# Reviewing an antibody interface with an Actinomycetes cupin

A glutamate on a strand of the target sat where the two antibody chains met, contacted through its side chain by one and through its backbone by the other. The target was a cupin type-2 domain-containing protein from Actinomycetes, possibly a single domain of it, and the binder was an antibody Fv.

Target sequence: MSGKDRPEGISPTAVEGAPGLWRVDLQRHDLSIEGREVIQSRVEFTPDSPPFKHFHPGEEIICVLQGSLEYTLEGQSPVVCNVGDALTVPYGVHHQARNVGTGVAVELATYVVEKGKPLLTKVE

Starting design: VH: EVQLVQSGAEVKKPGESLKISCKGSGYTFSIDIIAWVRQMPGKGLEWMGMIWLDGSVTRYSPSFQGQVTISADKSITTAYLQWSSLKASDTAMYYCARWNPWTDRGDDYWGQGTLVTVSS VL: DIVMTQTPLSSPVTLGQPASISCRSSQSLQSFFGNNYLSWLQQRPGQPPRLLIYKASNRASGVPDRFSGSGAGTDFTLKISRVEAEDVGVYYCMQYLGSHWTFGGGTKVEIK

Predicted starting complex, target first:
């Protein structure tokens, strides 16, 4: 492997979507509900990844697969989720996630979203 | 329509500094990147590095780390490529390109290029 | 960084005849679920590069259907089914896996 663009613990097939935030595409399918699609990704957070507030054009269903992630949804206190914990981010709710551990943290993200819109929009 | 407009051609002498720009228009962004690509006369394309347009983080090719500075001003959707001391070997065409790493649907865009000539 | 190797370096072709360009990567560009992070770019004389193909086989908007991409893993091919005069230029493969890009050395397509 030429150069070290990939931190230790990050999947070899991940693409860096934001600084320290690495994404592996798992699947993408149209839903039986017209105009909607499901996108499923494995999202990998380095310990130093800066959190950023963002939203989606639909719901994001999250399950933590590795490590610990602190989720902050707009208007709510932060919640730390550990392996096996789950969370739903409602349509359009501004939120962020922060790796609160010392190794790579991983979530399974399932987006149930409007087709044709950007999956992720950064706030600010 | 989406456009990337680069600053005009430059003629410089060795040792001079230079900052060239790549301004985006015609779209809304949140986490897009701007990449810089060098093309020396008669040669192929070389990736120099990239910056997330919010200016938060820059990634450099190993060949260009420490040789140039990439920066951005989010408020005017502009990325910059900068040299503190130009060399004759910096003579090249420089392109910027935009990419959104969260959507991969064939909507990448390229600027028109900035020709930099460095001669004594 | 991932090394990209293109062949041939030059492809002189008769108008209306096919052209085929090969690209190999030093490591697999394929995700566990089948996506290949490989693009093909076209650079016409005196012009900036433009995207032709993304994810190895998907044509970008406005790209004629005579251009097609195929391949997976480490081996990729761009084909032009019937070369036209406007297809003269240099073609590059580019990998975009991870956080770095690398380009192949380029293939010059010219009319003989």

All structures and binding outcomes here came from computational prediction, and none was measured. Residues are numbered sequentially along each chain, without a standard antibody scheme.

In the starting model, the heavy chain covered target V15 through P19 and reached L21, R23, L120 and K122. The light chain lay along target T13 through E16 and touched D5, W22, D25 and L26. Each candidate was built on and compared with the working design, the best one up to that point.

## Heavy-chain R59F

Heavy-chain R59F gave a large predicted loss. The CDR-H2 arginine had formed a salt bridge with target E16, and with phenylalanine there the complex could not be modelled reliably. An uncharged ring probably left the glutamate without a suitable partner. The starting design was retained.

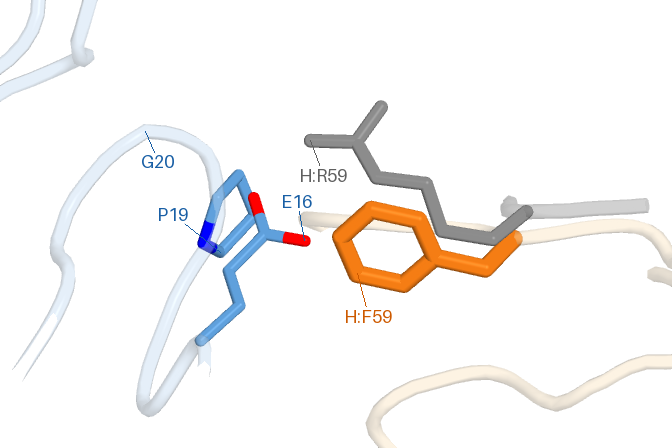
Heavy-chain R59F laid onto the earlier pose near target E16, P19 and G20, with the old side chain gray, the new one orange and target residues blue. Dashes in these pictures mark polar contacts in a single prediction; the discussion ignores those that don't recur across predictions.

## Heavy-chain I33W

With heavy-chain I33W, predicted affinity was higher. The CDR-H1 isoleucine had made no consistent target contact, whereas tryptophan rested against target E16, A18 and P19 and hydrogen-bonded to the E16 backbone. The larger indole, with its ring NH, apparently reached a surface that isoleucine could not.

Heavy-chain W52 gave up its contacts with target E16 and G17. Light-chain F32 gained contact with target L26, while light-chain K55 came near the like-charged target R23. This candidate became the working design.

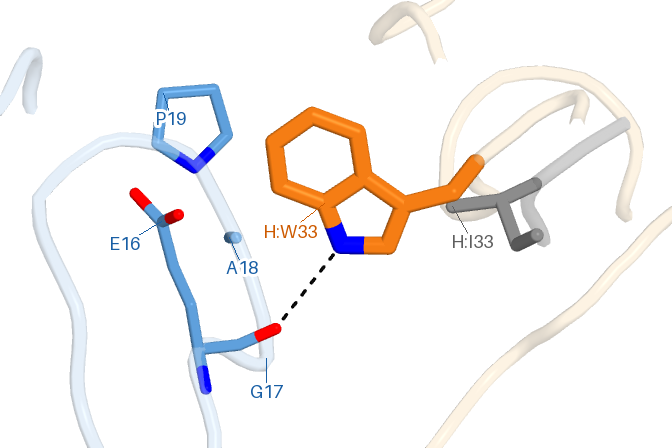
Heavy-chain I33W beside target E16, G17, A18 and P19.

## Light-chain G98Y

Computed binding fell sharply with light-chain G98Y. The CDR-L3 glycine had formed backbone-to-backbone hydrogen bonds with target A14 and E16, and the tyrosine candidate had no dependable placement. Such close backbone pairing may leave no room for a large side chain, or may need glycine's conformational freedom. Glycine stayed.

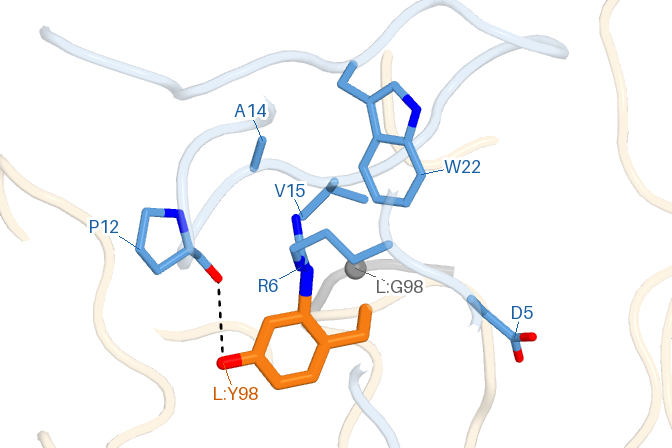
Light-chain G98Y among target D5, R6, P12, A14, V15 and W22.

## Heavy-chain F29K/P101T and light-chain G98Y

Heavy-chain F29K/P101T with light-chain G98Y was predicted to weaken binding greatly. Heavy-chain F29 in CDR-H1 had lacked a stable contact, while P101 in CDR-H3 had lain against target V15 and G17. No reliable complex emerged. G98Y had caused a large loss alone and could account for this one, so the heavy-chain replacements could not be judged. None was kept.

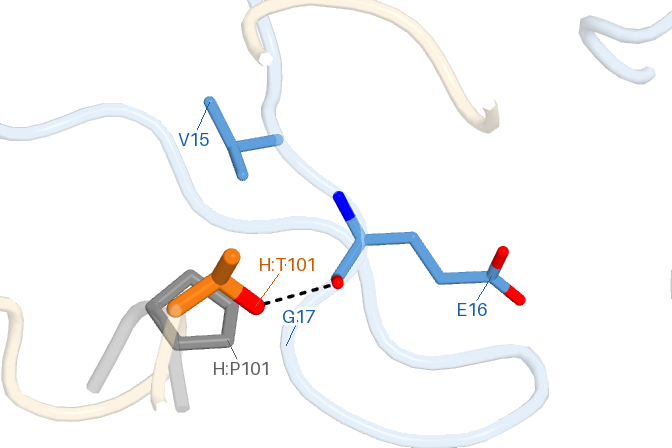
Heavy-chain P101T near target V15, E16 and G17.

## Light-chain S99R

Light-chain S99R left predicted affinity essentially unchanged. The CDR-L3 serine had hydrogen-bonded to the target D5 backbone and touched target E16 and W22. Arginine still engaged these residues and added a salt bridge to E16.

Elsewhere, heavy-chain D104 gained a hydrogen bond to target R28 and light-chain H100 one to target G3, while heavy-chain R59 lost contact with target M1. The cost of desolvating and ordering a long charged side chain may have offset the additions. The working design kept serine.

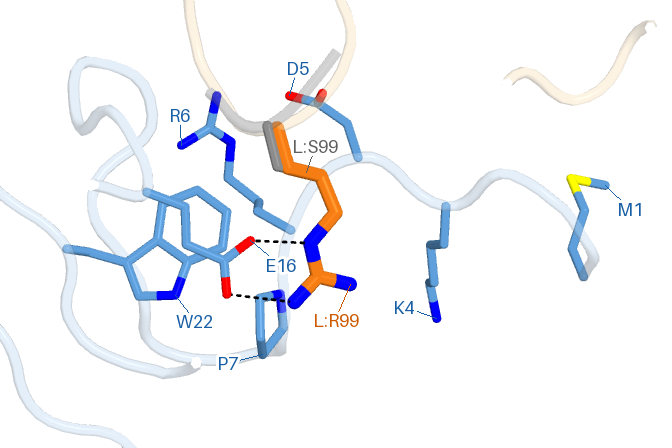
Light-chain S99R with target residues including D5, E16 and W22.

## Heavy-chain R59F on the I33W background

Repeated with heavy-chain W33 present, heavy-chain R59F made the modelled interaction much weaker. Arginine had paired with target E16 and touched target M1, and the phenylalanine candidate could not be placed with confidence. The tryptophan's contacts with E16 apparently could not substitute for the charge pair, and R59 remained.

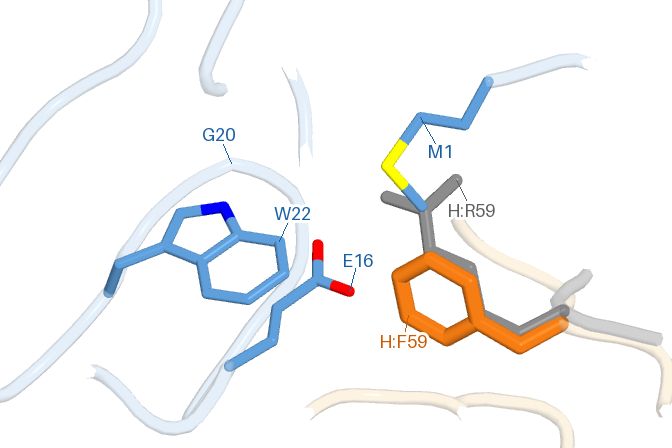
Heavy-chain R59F superimposed on the earlier pose near target M1, E16, G20 and W22.

## Heavy-chain P101F

Predicted affinity was lower with heavy-chain P101F. Proline had fitted against target V15 and G17. Phenylalanine lost that packing, although its backbone hydrogen-bonded to target R23. Light-chain F32 also parted from target L26, and heavy-chain R59 from target M1. The ring was plausibly too bulky for this part of CDR-H3, and it was not adopted.

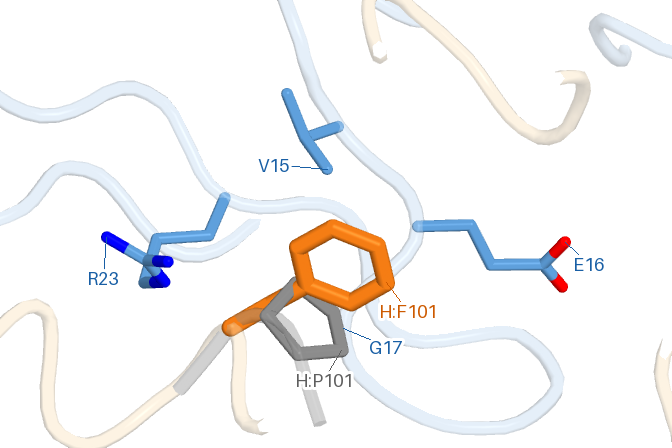
Heavy-chain P101F beside target V15, E16, G17 and R23.

## Heavy-chain D104F and light-chain F33H/S99R

Heavy-chain D104F with light-chain F33H/S99R produced a predicted gain. In CDR-H3, the aspartate's salt bridges with target R23 and R28 gave way to phenylalanine packing against target D25 and I39. In CDR-L1, F33 had touched target L26 and Q27, but histidine made no lasting contact. Light-chain R99 added a salt bridge to target E16 and stayed against W22, without the serine's bonds to D5.

Light-chain Y37 also gained a hydrogen bond to the target T13 backbone. The new packing may have outweighed the lost charge pairs, but no replacement could be credited individually, and S99R alone had been neutral. All three entered the working design.

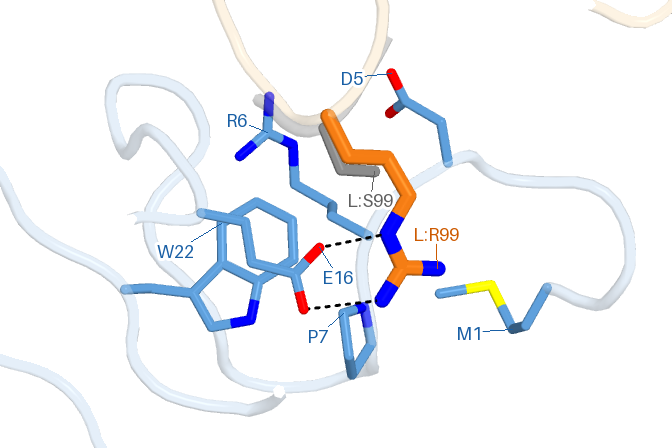
Light-chain S99R among target M1, D5, R6, P7, E16 and W22.

## Heavy-chain F29Y/W102H and light-chain R99Y

Computed binding went far down with heavy-chain F29Y/W102H and light-chain R99Y. W102 in CDR-H3 had hydrogen-bonded to the target G17 backbone and spread across G17, L21, R23 and L120. The smaller histidine reached only R23. Light-chain Y99 still touched target W22 but lost the E16 salt bridge, while heavy-chain position 29 went from marginal contact to nothing consistent. Lost indole packing and charge pairing were both plausible causes, and the candidate was dropped.

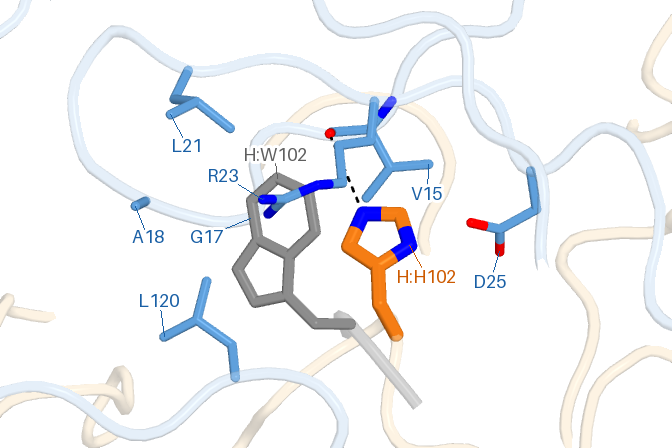
Heavy-chain W102H with target residues including G17, L21, R23 and L120.

## Heavy-chain W33R and light-chain G98E/R99D

A large predicted loss followed heavy-chain W33R with light-chain G98E/R99D. Each original residue had contacted target E16, and the candidate yielded no trustworthy bound structure. The new carboxylates may have been repelled by target E16 and D5, although losing the tryptophan's packing or the glycine's close approach could also explain the result. The working design was unchanged.

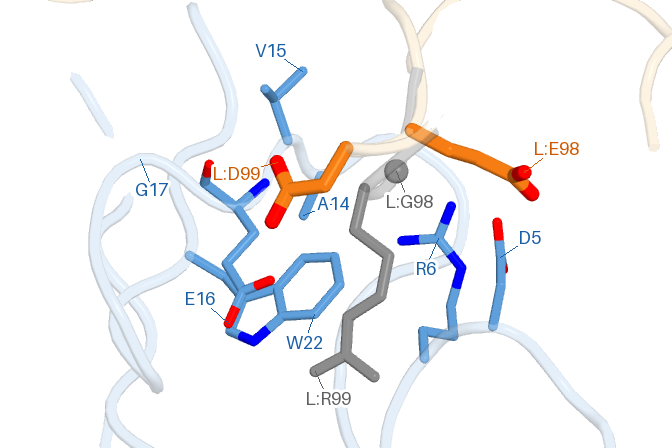
Light-chain G98E/R99D overlaid on the earlier pose near target D5, A14, E16 and W22.

## Light-chain S31T

Light-chain S31T was predicted to weaken binding. The CDR-L1 serine had hydrogen-bonded to the target D25 backbone, whereas threonine leaned against target T13 and V24. Light-chain Y37 also lost its bond to the target T13 backbone. The extra methyl group seemed to disturb a closely fitted polar arrangement, so serine was retained.

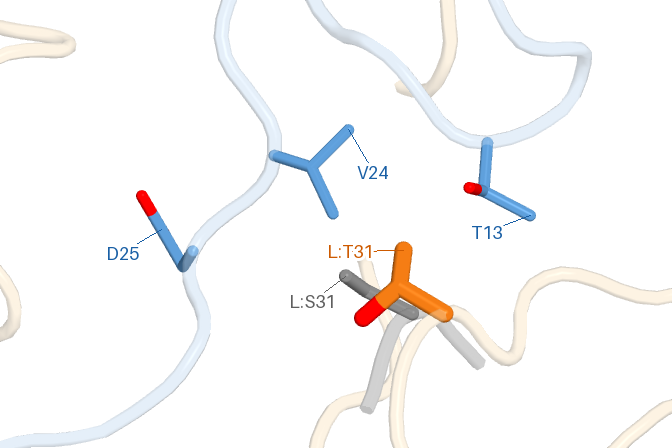
Light-chain S31T beside target T13, V24 and D25.

## Light-chain Y37N

The modelled interaction got weaker with light-chain Y37N. This CDR-L1 tyrosine had linked the backbones of target T13 and D25 through hydrogen bonds while its ring covered V15. Asparagine kept only the T13 bond, and heavy-chain W102 lost its backbone bond to target R23. The short amide presumably lacked the reach and surface to do both of tyrosine's jobs. Y37 stayed.

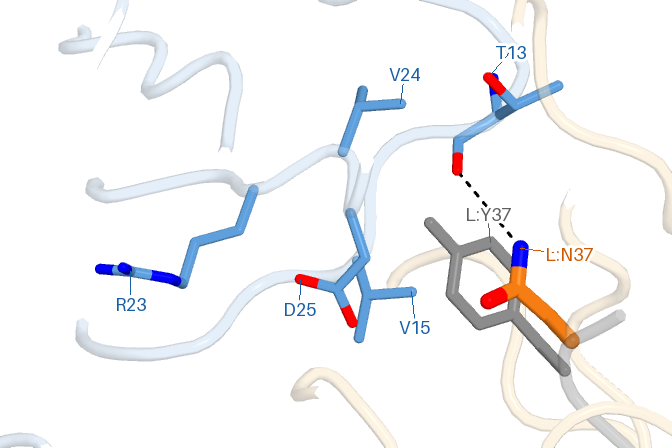
Light-chain Y37N near target T13, V15, R23, V24 and D25.

## Heavy-chain D54Y and light-chain Y37F/Y96F

Heavy-chain D54Y with light-chain Y37F/Y96F lowered predicted affinity. In CDR-H2, tyrosine exchanged the aspartate's salt bridge with target K122 for packing against target F52 and K122. Light-chain F37 still covered target V15 but lost the bonds to T13 and D25, and F96 in CDR-L3 only grazed the V15 that Y96 had packed against.

Heavy-chain W52 and W102 also reached target F52, while heavy-chain W33 lost its packing with target E16. The added aromatic contacts apparently did not repay the losses, although the individual effects were not separable. The candidate was set aside.

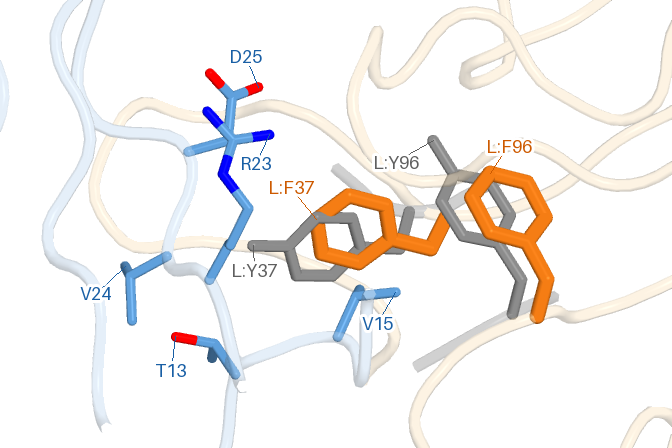
Light-chain Y37F/Y96F with target T13, V15, R23, V24 and D25.

## Heavy-chain P101L and light-chain F32Y/L97F

Predicted affinity was far lower for heavy-chain P101L with light-chain F32Y/L97F. The original residues had rested against target G17, L26 and T13, respectively. Each replacement added bulk, so crowding was possible, but the model was too uncertain for contacts to explain the loss. None was carried forward.

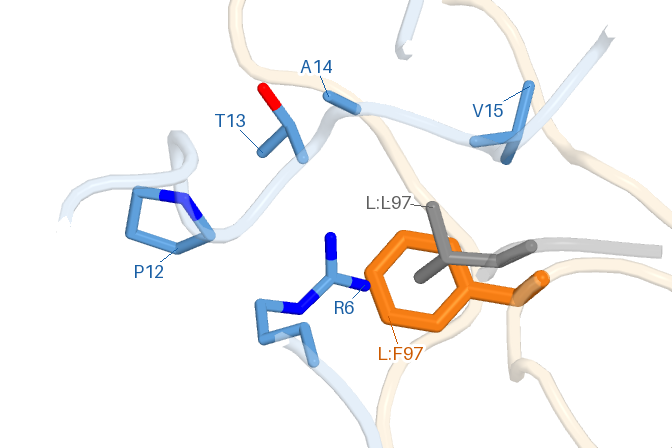
Light-chain L97F near target R6, P12, T13, A14 and V15.

## Heavy-chain P101T

On its own, heavy-chain P101T was predicted to strengthen binding. Proline had touched target G17 in the working design. Threonine instead packed against target V15 and made a backbone hydrogen bond to R23, as neighbouring heavy-chain W102 lost its equivalent bond. Heavy-chain R105 and light-chain R99 gained bonds to the backbones of target K117 and D5, respectively.

Replacing proline frees a backbone NH, but P101F had also bonded to R23, so that bond alone seemed insufficient. Threonine's compact fit against V15 was a plausible difference, although the backgrounds differed too. The replacement was kept, which showed how a combination, such as the earlier one with light-chain G98Y, can contain a useful change despite a large loss.

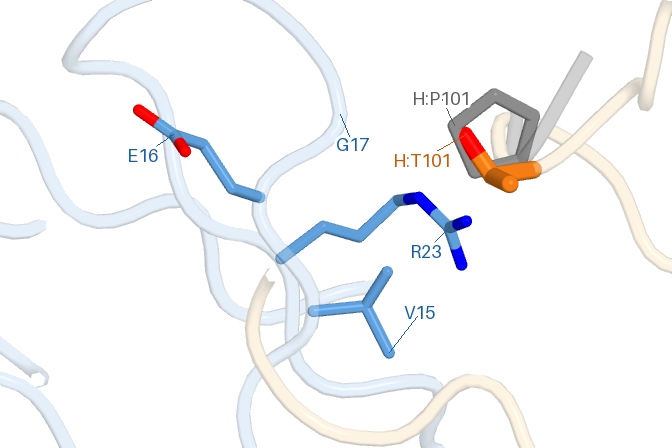
Heavy-chain P101T beside target V15, E16, G17 and R23.

## Heavy-chain F104E

Computed binding went down with heavy-chain F104E. Phenylalanine had lain across target D25, Q27, R28 and I39. Glutamate made a backbone hydrogen bond to R28, but lost that packing and brought its negative charge close to D25. Light-chain R99 also lost its bond to target D5. Reduced packing and repulsion probably both contributed, and F104 was retained.

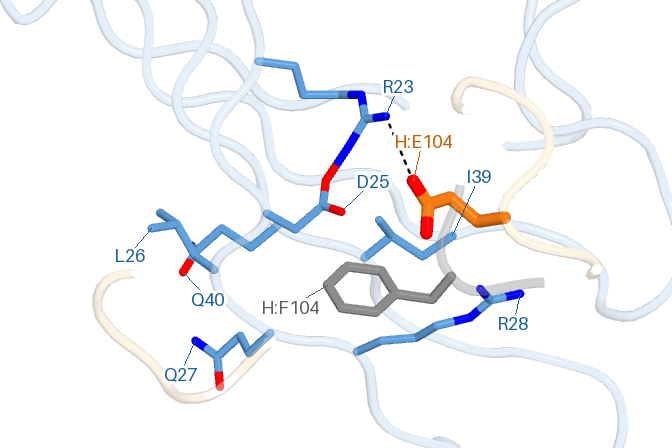
Heavy-chain F104E with target residues including D25, Q27, R28 and I39.

## Heavy-chain F29K/F104E and light-chain G98Y

Heavy-chain F29K/F104E with light-chain G98Y brought a large predicted loss. Heavy-chain F29 had by then settled against target K122, heavy-chain F104 covered the patch around target I39, and light-chain G98 paired with the target backbone. No credible bound arrangement was found. G98Y and F104E had each been unfavorable alone, leaving the effect of F29K unknown. The candidate was discarded.

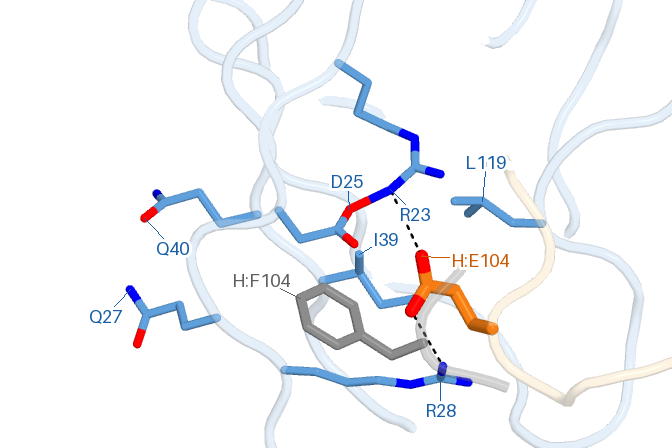
Heavy-chain F104E near target R23, D25, Q27, R28, I39, Q40 and L119.

## The resulting design

The best design carried heavy-chain I33W/P101T/D104F and light-chain F33H/S99R. Its predicted binding was far stronger than that of the start, and its interface was modelled with moderate confidence.

Final design: VH: EVQLVQSGAEVKKPGESLKISCKGSGYTFSIDWIAWVRQMPGKGLEWMGMIWLDGSVTRYSPSFQGQVTISADKSITTAYLQWSSLKASDTAMYYCARWNTWTFRGDDYWGQGTLVTVSS VL: DIVMTQTPLSSPVTLGQPASISCRSSQSLQSFHGNNYLSWLQQRPGQPPRLLIYKASNRASGVPDRFSGSGAGTDFTLKISRVEAEDVGVYYCMQYLGRHWTFGGGTKVEIK

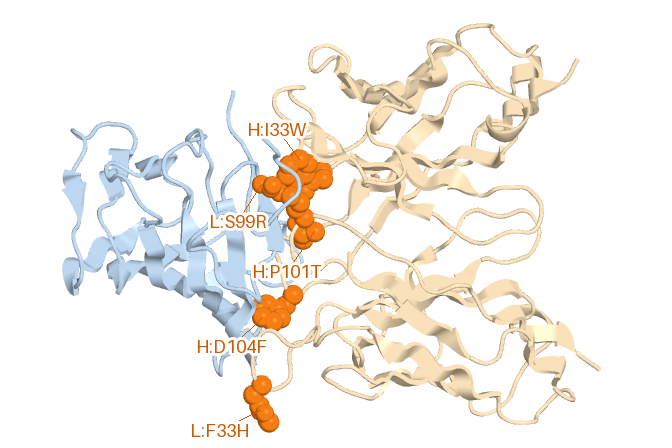
The whole final complex, with the target pale blue, the binder pale orange and side chains that differ from the start as orange spheres.

## What this target wanted from a binder

Around target A14 through P19, the predictions favored arginine at heavy-chain 59 to pair with target E16, tryptophan at heavy-chain 33 for packing and backbone hydrogen bonding, and glycine at light-chain 98 for close backbone pairing. Arginine at light-chain 99 suited the same glutamate but brought no predicted gain alone.

In CDR-H3, they favored a compact threonine at 101 against target V15 and phenylalanine at 104 over target D25 and I39. Heavy-chain W102 made broad contacts around target L21 and R23, although it was replaced only in combination. In CDR-L1, a small serine at 31 and a long, aromatic tyrosine at 37 were preferred for bonding to the target backbone.

The predictions disfavored removing the heavy-chain charge partner of target E16, placing aromatic bulk at light-chain 98 or heavy-chain 101, bringing glutamate next to target D25, and trading hydrogen bonds to the target backbone for extra nonpolar contact.